A phenylalanine closes the target chain, presenting an aromatic ring at the very end of a short, proline-rich tail. The target is a type II toxin-antitoxin system RelE/ParE family toxin from Embleya hyalina, or possibly one domain of it, and the binder is an antibody Fv.

Target sequence: MSYAVAYAPAAEVELRRLGPDPLRAFERGMGVLARDPYGHGSGPARAGYEDCRDATVADVVIRYEVSKSVLRVTVVRATPSPF

Starting design: VH: EVQLQESGPSLVKPSQTLSLTCSVTGDSVTKFLVSWIRKFPGNKLEYMGYITYNGGTDYHPSLKSRISITRDTSKNQYYLQLNSVTTEDTATYYCASSKSHVWGAGTTVTVSS VL: DIVLTQSPATLSVTPGDSVSLSCRASQSVSNNLHWYQQKSHESPRLLIKYASKLLSGIPSRFSGSGSGTDFTLSINSVETEDFGMYFCQQNSLDPVTFGGGTKLEIK

This is the structural model for those sequences.
């Protein structure tokens, strides 16, 4: 079962800073995350809030929200690695 | 394999503008971030800012009023400009790219009368 | 700003010793913590990204661990080429910050 991926406006702006090759790698990694959004390599962004999570996907640190009832992952923020 | 090399004056007087160039060879990094970082005497490292593949910039808040990062993609060069320098800006300056996590060799700049 | 505190400031060892270098963050950086080596007269070199992921070409005697606020760089059986400065760096919250460094030196 795979979650649909959505992007908040702020994350879209941040991700546009990636060039084409890093963006393609990020999109592939989000496909993997969407199959298991609570999986290894992710964790809650704040104790007690299991559905607001941080992860690193293809050298981009993201904060995302999991909406279990509608099977959706929403990327709220994205931080590309500067170096 | 990509290589970065910083160049510019080794001595700058207080109140002047520090101008440095990062030259990129071996491959292009224009599709990636290029950042400037400096190392103060005493081995403290400070991130200064970056420029993106489409020319957007982000600067450390403490430097925002006096820093400018620009580029010339036809020359594969990136530039740092730091206005109104003081002796506290004495440091070794590095450029780095998110492509392969490569850093330049660094250039030491002394700000002194 | 997130403060990264590295300890000890200096670590004096004999080649063959195993060592651990500490990096403590003033608030959680999740796994967005990276380790650099800088030898005399060289540029910094990334050793480990995201707390524990060893970069290609870095000897397997280097390893990283930790999450949140407490991180460790371990060197199993130090070799003479390992002496130099080690810095941690976080990219979880703006601005990017570095630790003050640990100097690894020959006893």
């Amino acid at each position: 079962m795979s979650y649909a991926v959505a992007y908040a406006p702020a994350a879209e702006v941040e991700l546009r800073r990636l060039g084409p090759d890093p963006l393609r790698a990020f999109e592939r990694g989000m496909g993997v995350l969407a199959r298991d959004p609570y999986g290894h390599g992710s964790g809650p962004a704040r104790a007690g809030y299991e559905d607001c999570r941080d992860a690193t996907v293809a050298d981009v640190v993201i904060r995302y929200e999991v909406s279990k009832s509608v099977l959706r992952v929403t990327v709220v923020r994205a931080t590309p690695s500067p170096f | 394999e990509v290589q970065l090399q910083e160049s510019g004056p080794s001595l700058v007087k207080p109140s002047q503008t520090l101008s440095l160039t990062c030259s990129v060879t071996g491959d292009s990094v224009t599709k990636f971030l290029v950042s400037w970082i400096r190392k103060f005497p005493g081995n403290k490292l400070e991130y200064m800012g970056y420029i993106t593949y489409n020319g957007g910039t982000d600067y450390h808040p403490s430097l925002k009023s006096r820093i400018s990062i620009t580029r010339d993609t036809s020359k594969n060069q990136y530039y740092l400009q730091l206005n109104s320098v003081t002796t506290e800006d004495t440091a070794t300056y590095y450029c780095a790219s998110s492509k392969s996590h490569v850093w330049g060799a660094g250039t030491t700049v002394t700000v002194s009368s | 700003d997130i403060v990264l505190t590295q300890s000890p400031a200096t670590l004096s060892v004999t080649p063959g010793d195993s060592v651990s270098l500490s990096c403590r963050a003033s608030q959680s950086v999740s796994n967005n913590l990276h380790w650099y080596q800088q030898k005399s007269h060289e540029s910094p070199r990334l050793l480990i990204k995201y707390a524990s992921k060893l970069l290609s070409g870095i000897p397997s005697r280097f390893s990283g661990s930790g999450s949140g606020t407490d991180f460790t760089l371990s060197i199993n059986s130090v070799e003479t080429e390992d002496f130099g400065m080690y810095f941690c760096q976080q990219n979880s919250l703006d601005p990017v910050t570095f630790g003050g460094g640990t100097k690894l030196e020959i006893k």

Every structure and every shift in binding here comes from computation, with nothing measured. Numbering runs sequentially along each chain and follows no antibody scheme. Residues labelled heavy-chain or light-chain are the binder's, and all others are the target's.

At the start, that terminal residue, F83, sits between the two antibody chains. Heavy-chain loops reach the helix bearing R17, while light-chain loops cover T56 and V61. Each variant is compared with the incumbent, the best design so far.

Q: What happens with heavy-chain S to D at position 35 and light-chain N to A at position 91?

A: The result is a predicted loss. Heavy-chain S35 in CDR-H1 hydrogen-bonds to the backbone of P82, and light-chain N91 in CDR-L3 packs against that proline. The variant has no reliable pose. Burying a charge beside the tail may be costly, but either edit could be responsible.

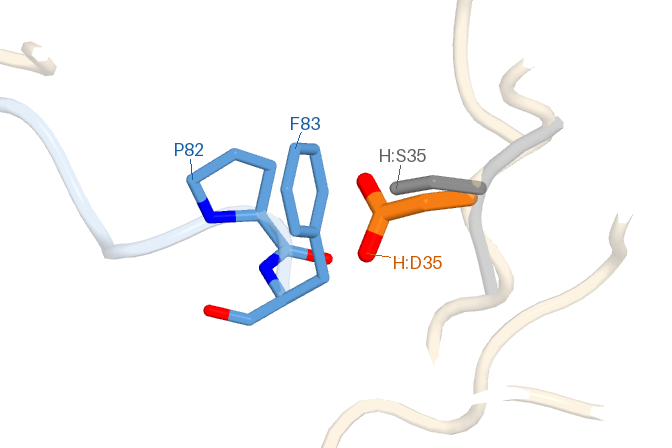
Heavy-chain S to D at position 35, laid onto the earlier pose near P82 and F83, with the old side chain gray, the new one orange and target residues blue. The close-ups each come from a single predicted structure, whose polar contacts are dashed; only those that persist from model to model count as bonds in the text.

Q: What about heavy-chain G to F at position 56, with light-chain S to A at position 30 and D to G at position 94?

A: Together they bring a predicted gain and become the incumbent. In CDR-H2, the new ring lies against R17, where glycine offered no steady contact, and aromatic faces generally suit arginine. Neither new light-chain residue holds a contact. Hydrogen bonds also form elsewhere, to R16, T56 and S81, so the ring cannot take sole credit.

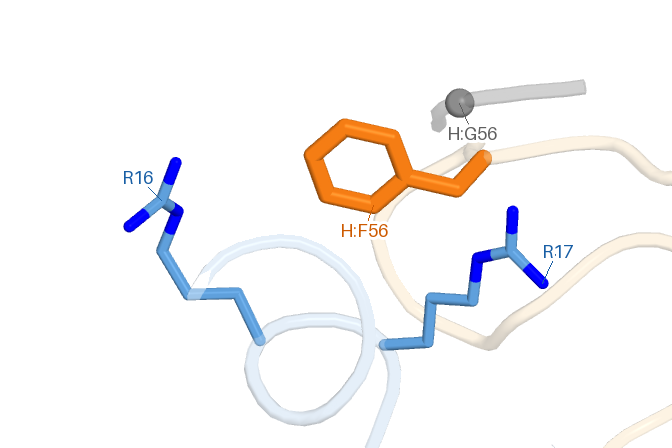
Heavy-chain G to F at position 56, beside R16 and R17.

Q: How does light-chain L to Q at position 93 fare?

A: It gives a predicted loss. The CDR-L3 leucine packs against R63, whereas glutamine leaves the complex without a trustworthy pose. This lone edit suggests that the spot prefers a nonpolar side chain, despite the target's nearby charges.

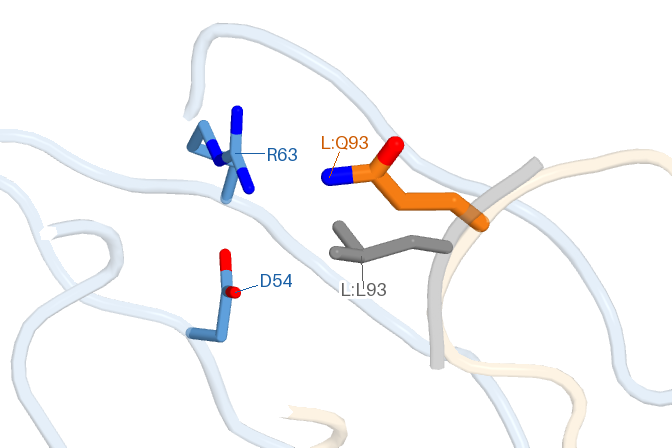
Light-chain L to Q at position 93, near D54 and R63.

Q: And light-chain L to F at position 93, with heavy-chain S to N at position 98?

A: A predicted gain makes this the incumbent. Phenylalanine extends leucine's contact with R63 across D54, V61, I62 and R77, plausibly because a flat ring covers the strands well. In CDR-H3, heavy-chain S98 only grazed the tail, while asparagine hydrogen-bonds to the S81 backbone and packs against F83. Both edits may contribute.

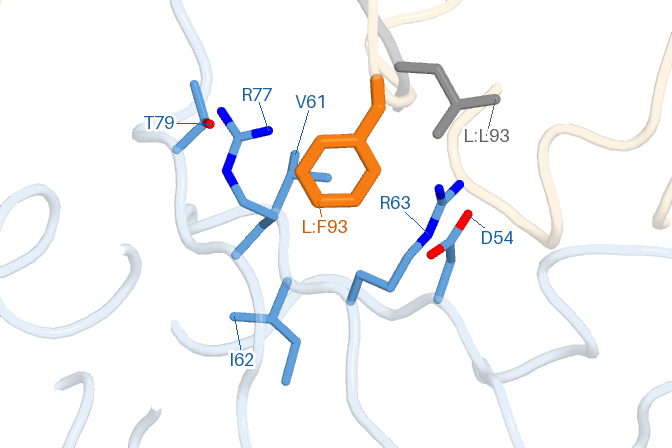
Light-chain L to F at position 93, among D54, V61, I62, R63, R77 and T79.

Q: What follows from heavy-chain S to H at position 35 and light-chain F to Y at position 93?

A: The predicted loss is large. The incumbent's serine bonds to P82 and touches F83, and its phenylalanine spans the strands, but the variant cannot be placed with confidence. Histidine might crowd the tail, or the added hydroxyl might fit poorly.

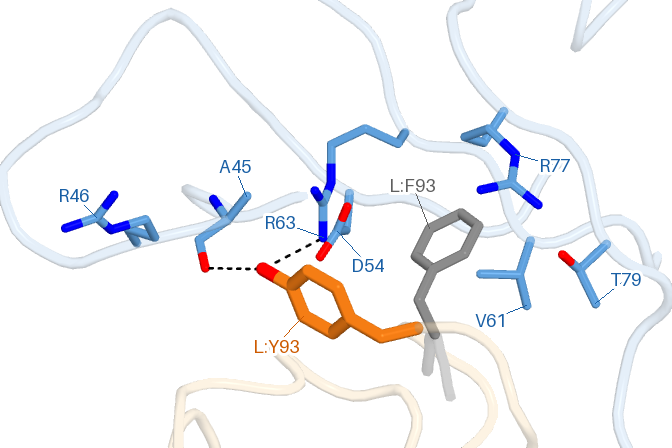
Light-chain F to Y at position 93, with target residues including D54, V61, R63 and R77.

Q: Suppose light-chain F to Y at position 93 comes with light-chain V to M at position 96?

A: This pairing yields a predicted loss. Tyrosine retains only R63 from the ring's broad footprint, while methionine touches P82 and F83 just as valine did. The shrunken footprint points toward the hydroxyl, though tyrosine is never tested alone.

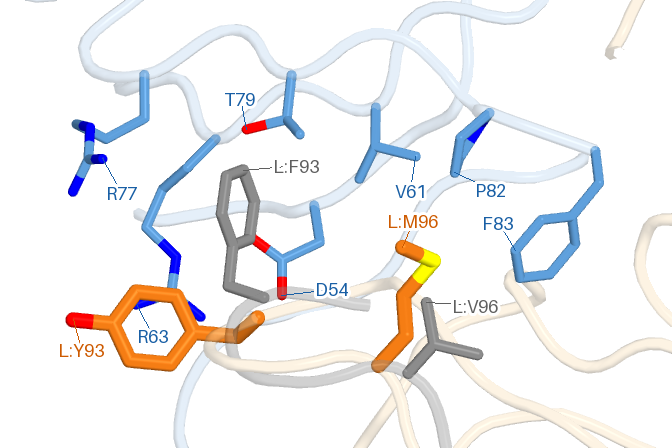
Light-chain F to Y at position 93 and V to M at position 96, with target residues including R63, P82 and F83.

Q: What comes of heavy-chain Y to D at position 53 and light-chain N to V at position 91?

A: They produce a predicted gain and are carried forward. Valine trades a hydrogen bond to S81 for packing along S81, P82 and F83, a reasonable match for a largely nonpolar tail. In CDR-H2, aspartate gives up tyrosine's packing on L18 and G19 and only brushes the target, which makes valine the likelier contributor.

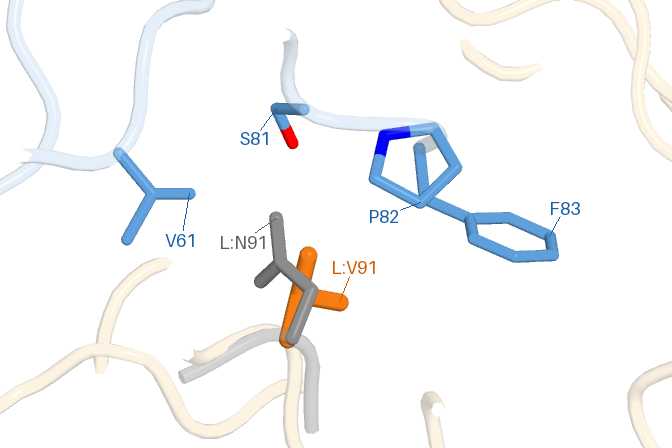
Light-chain N to V at position 91, near V61, S81, P82 and F83.

Q: How about heavy-chain L to M at position 33 and D to P at position 53, plus light-chain S to K at position 28?

A: The incumbent changes again, on a predicted gain. In CDR-H1, flexible methionine reaches P80, S81 and P82, where leucine met only P82. In CDR-L1, lysine replaces serine's hydrogen bond to the P44 backbone with packing against R46 and A47. Proline makes no lasting contact, and the separate contributions are unresolved.

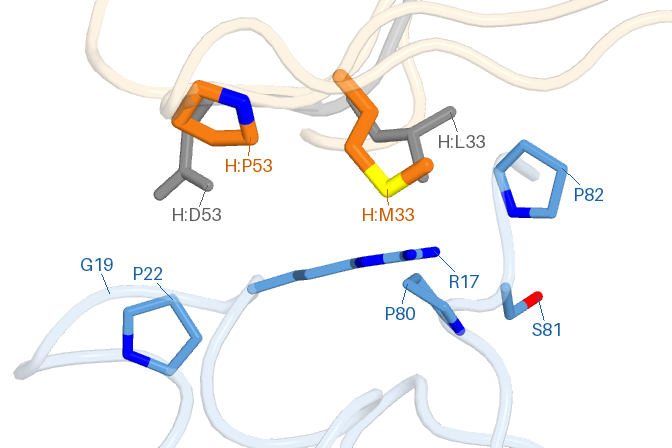
Heavy-chain L to M at position 33 and D to P at position 53, with R17, G19, P22 and P80 to P82.

Q: What do light-chain N to L at position 32 and V to N at position 91 do?

A: They cause a large predicted loss. In CDR-L1, leucine cannot make asparagine's hydrogen bond to T56 and scarcely meets the strands. At position 91, the S81 hydrogen bond returns at the expense of packing on S81 and F83. Polar and nonpolar groups both seem misplaced.

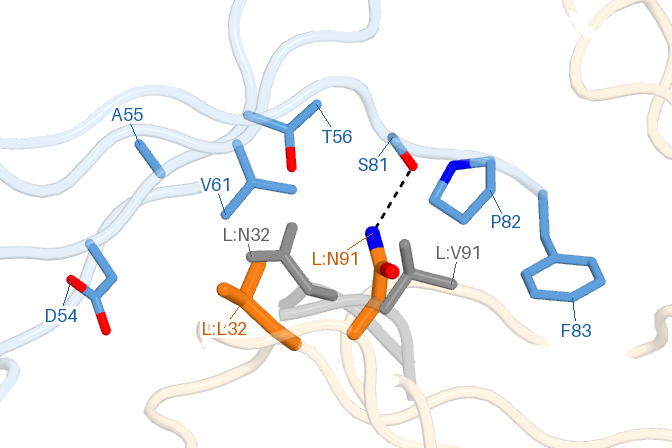
Light-chain V to N at position 91 and N to L at position 32, with target residues including T56, S81 and F83.

Q: Where does light-chain S to Y at position 92 lead?

A: It leads to a large predicted loss. Serine in CDR-L3 only skims V61 and T79, while tyrosine hydrogen-bonds to D54 and R63 and packs on D54. However, light-chain K28 loses R46 and A47, and light-chain N31 loses G41. The added bulk may displace CDR-L1, outweighing the new bonds.

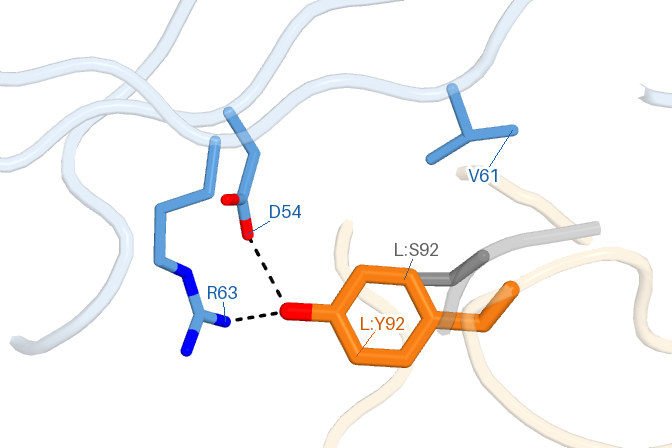
Light-chain S to Y at position 92, near D54, V61 and R63.

Q: What if we make heavy-chain F to G at position 56 and light-chain A to S at position 30?

A: A large predicted loss follows. Glycine abandons R17. Alanine, which by now packs against D54, becomes a serine that only grazes that area, and light-chain K28 loses R46 and A47. With contacts weakened on both chains, neither edit can be singled out.

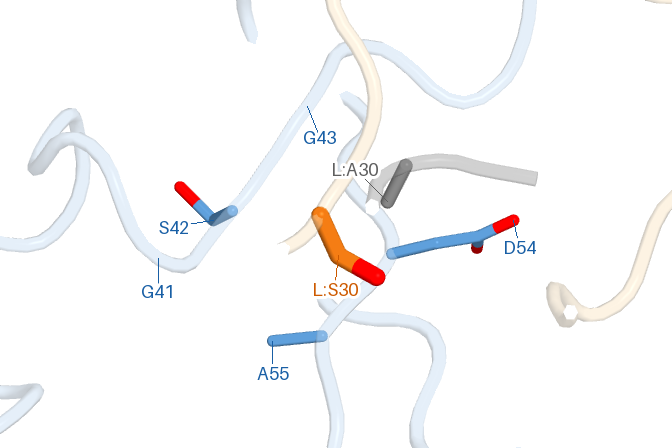
Light-chain A to S at position 30, near G41 to G43, D54 and A55.

Q: How do heavy-chain S to R at position 35 and N to S at position 54 compare?

A: They show a large predicted loss. Serine at position 35 touches F83, and arginine adds packing and a backbone hydrogen bond at P82, but probably forces bulk and charge into a tight space. Heavy-chain N98 loses its F83 contact. In CDR-H2, the new serine also drops asparagine's bond to the R17 backbone.

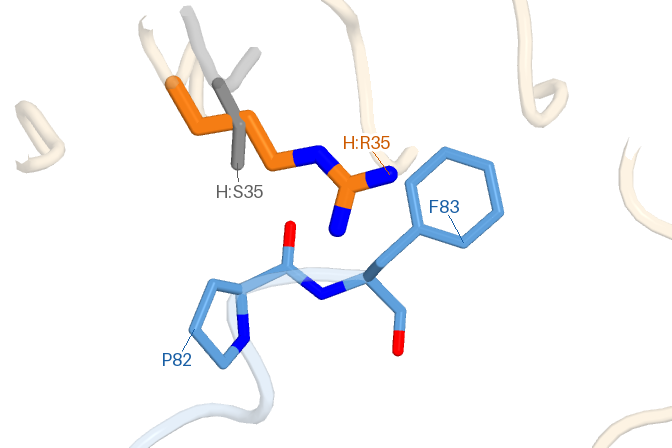
Heavy-chain S to R at position 35, beside P82 and F83.

Q: What about heavy-chain N to D at position 54 and F to S at position 56?

A: Predicted binding is about unchanged, and the incumbent stays. Both the backbone hydrogen bond and the ring packing at R17 disappear. The contacts do not explain this tolerance, although aspartate's charge might compensate near the target's arginines.

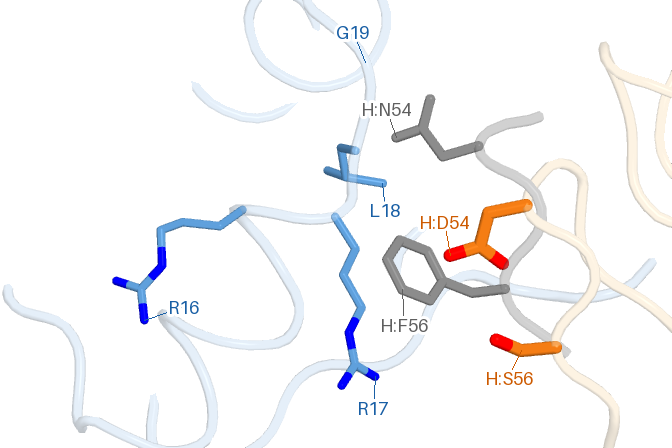
Heavy-chain N to D at position 54 and F to S at position 56, near R16 to G19.

Q: What is the effect of light-chain K to N at position 49?

A: There is no clear predicted gain or loss, so the edit is not kept. This framework lysine hydrogen-bonds to the F83 backbone, and asparagine makes no steady contact. That bond appears dispensable.

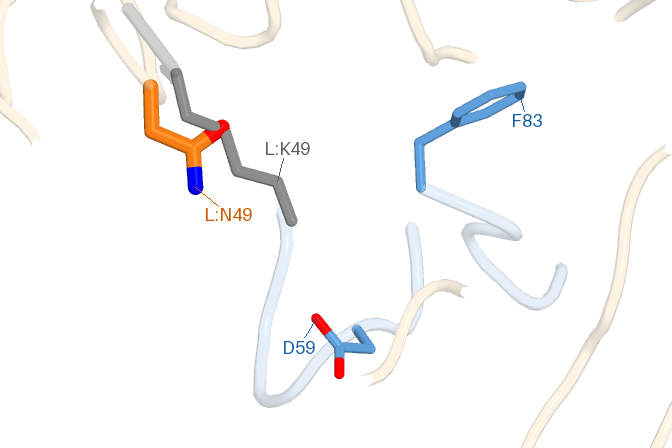
Light-chain K to N at position 49, near D59 and F83.

Q: And heavy-chain F to G at position 56 with light-chain K to S at position 28?

A: Here we get a predicted loss. Glycine again leaves R17, and heavy-chain N54 loses its bond there. Serine merely brushes G43 and P44, apparently too short to replace lysine against R46 and A47. Either edit may matter.

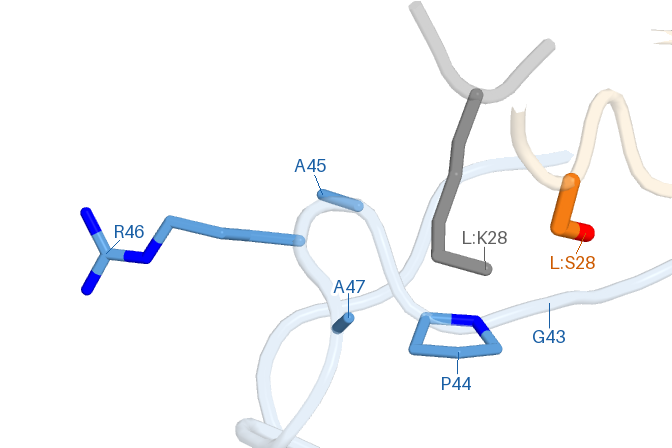
Light-chain K to S at position 28, beside the loop from G43 to A47.

Q: What happens with light-chain K to L at position 28?

A: This edit earns a predicted gain and is kept. Leucine packs against R46 and A47, as lysine did, so the contacts alone do not explain it. Plausibly, it keeps the useful hydrocarbon while removing a positive charge beside arginine.

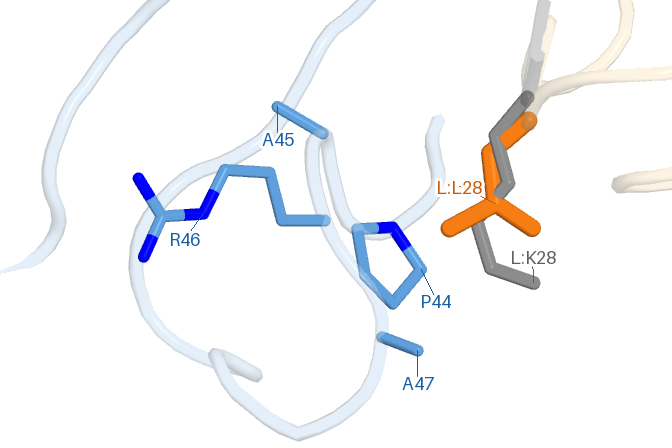
Light-chain K to L at position 28, beside the loop from P44 to A47.

That variant is the best overall, with a confidently modelled interface and a large predicted gain over the start.

Final design: VH: EVQLQESGPSLVKPSQTLSLTCSVTGDSVTKFMVSWIRKFPGNKLEYMGYITPNGFTDYHPSLKSRISITRDTSKNQYYLQLNSVTTEDTATYYCASNKSHVWGAGTTVTVSS VL: DIVLTQSPATLSVTPGDSVSLSCRASQLVANNLHWYQQKSHESPRLLIKYASKLLSGIPSRFSGSGSGTDFTLSINSVETEDFGMYFCQQVSFGPVTFGGGTKLEIK

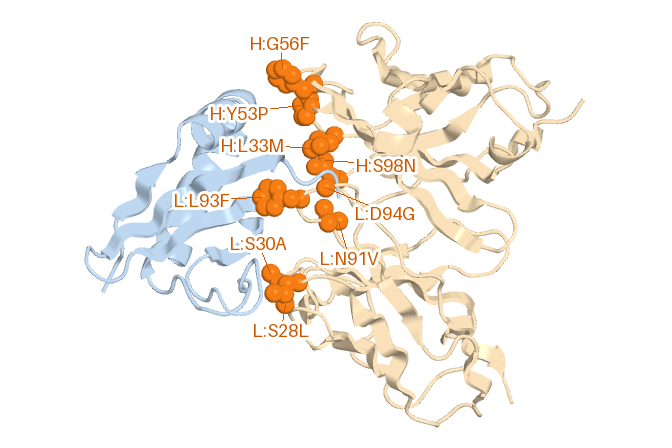
The whole final complex, with the target pale blue, the binder pale orange and side chains that differ from the start as orange spheres.

For this target, the predictions favor enclosing the tail from P80 to F83 between the chains. That means hydrophobic heavy-chain M33 and light-chain V91, heavy-chain N98 bonding to the backbone, and a small heavy-chain S35, with heavy-chain I37, Y47 and W103 and light-chain Q89 and V96 lining the pocket.

On the strands, they favor a nonpolar ring at light-chain position 93, a hydrogen bond from light-chain N32 to T56, and small light-chain A30 against D54. The R46 loop suits an uncharged, aliphatic residue at light-chain position 28. Heavy-chain N54 and F56 engage R17, though replacing them together can be tolerated. Many of these preferences rest on combined edits.

The predictions discourage bulk or charge at heavy-chain position 35, glycine at heavy-chain position 56, polar groups at light-chain position 93, and a large ring at light-chain position 92, even one that adds hydrogen bonds.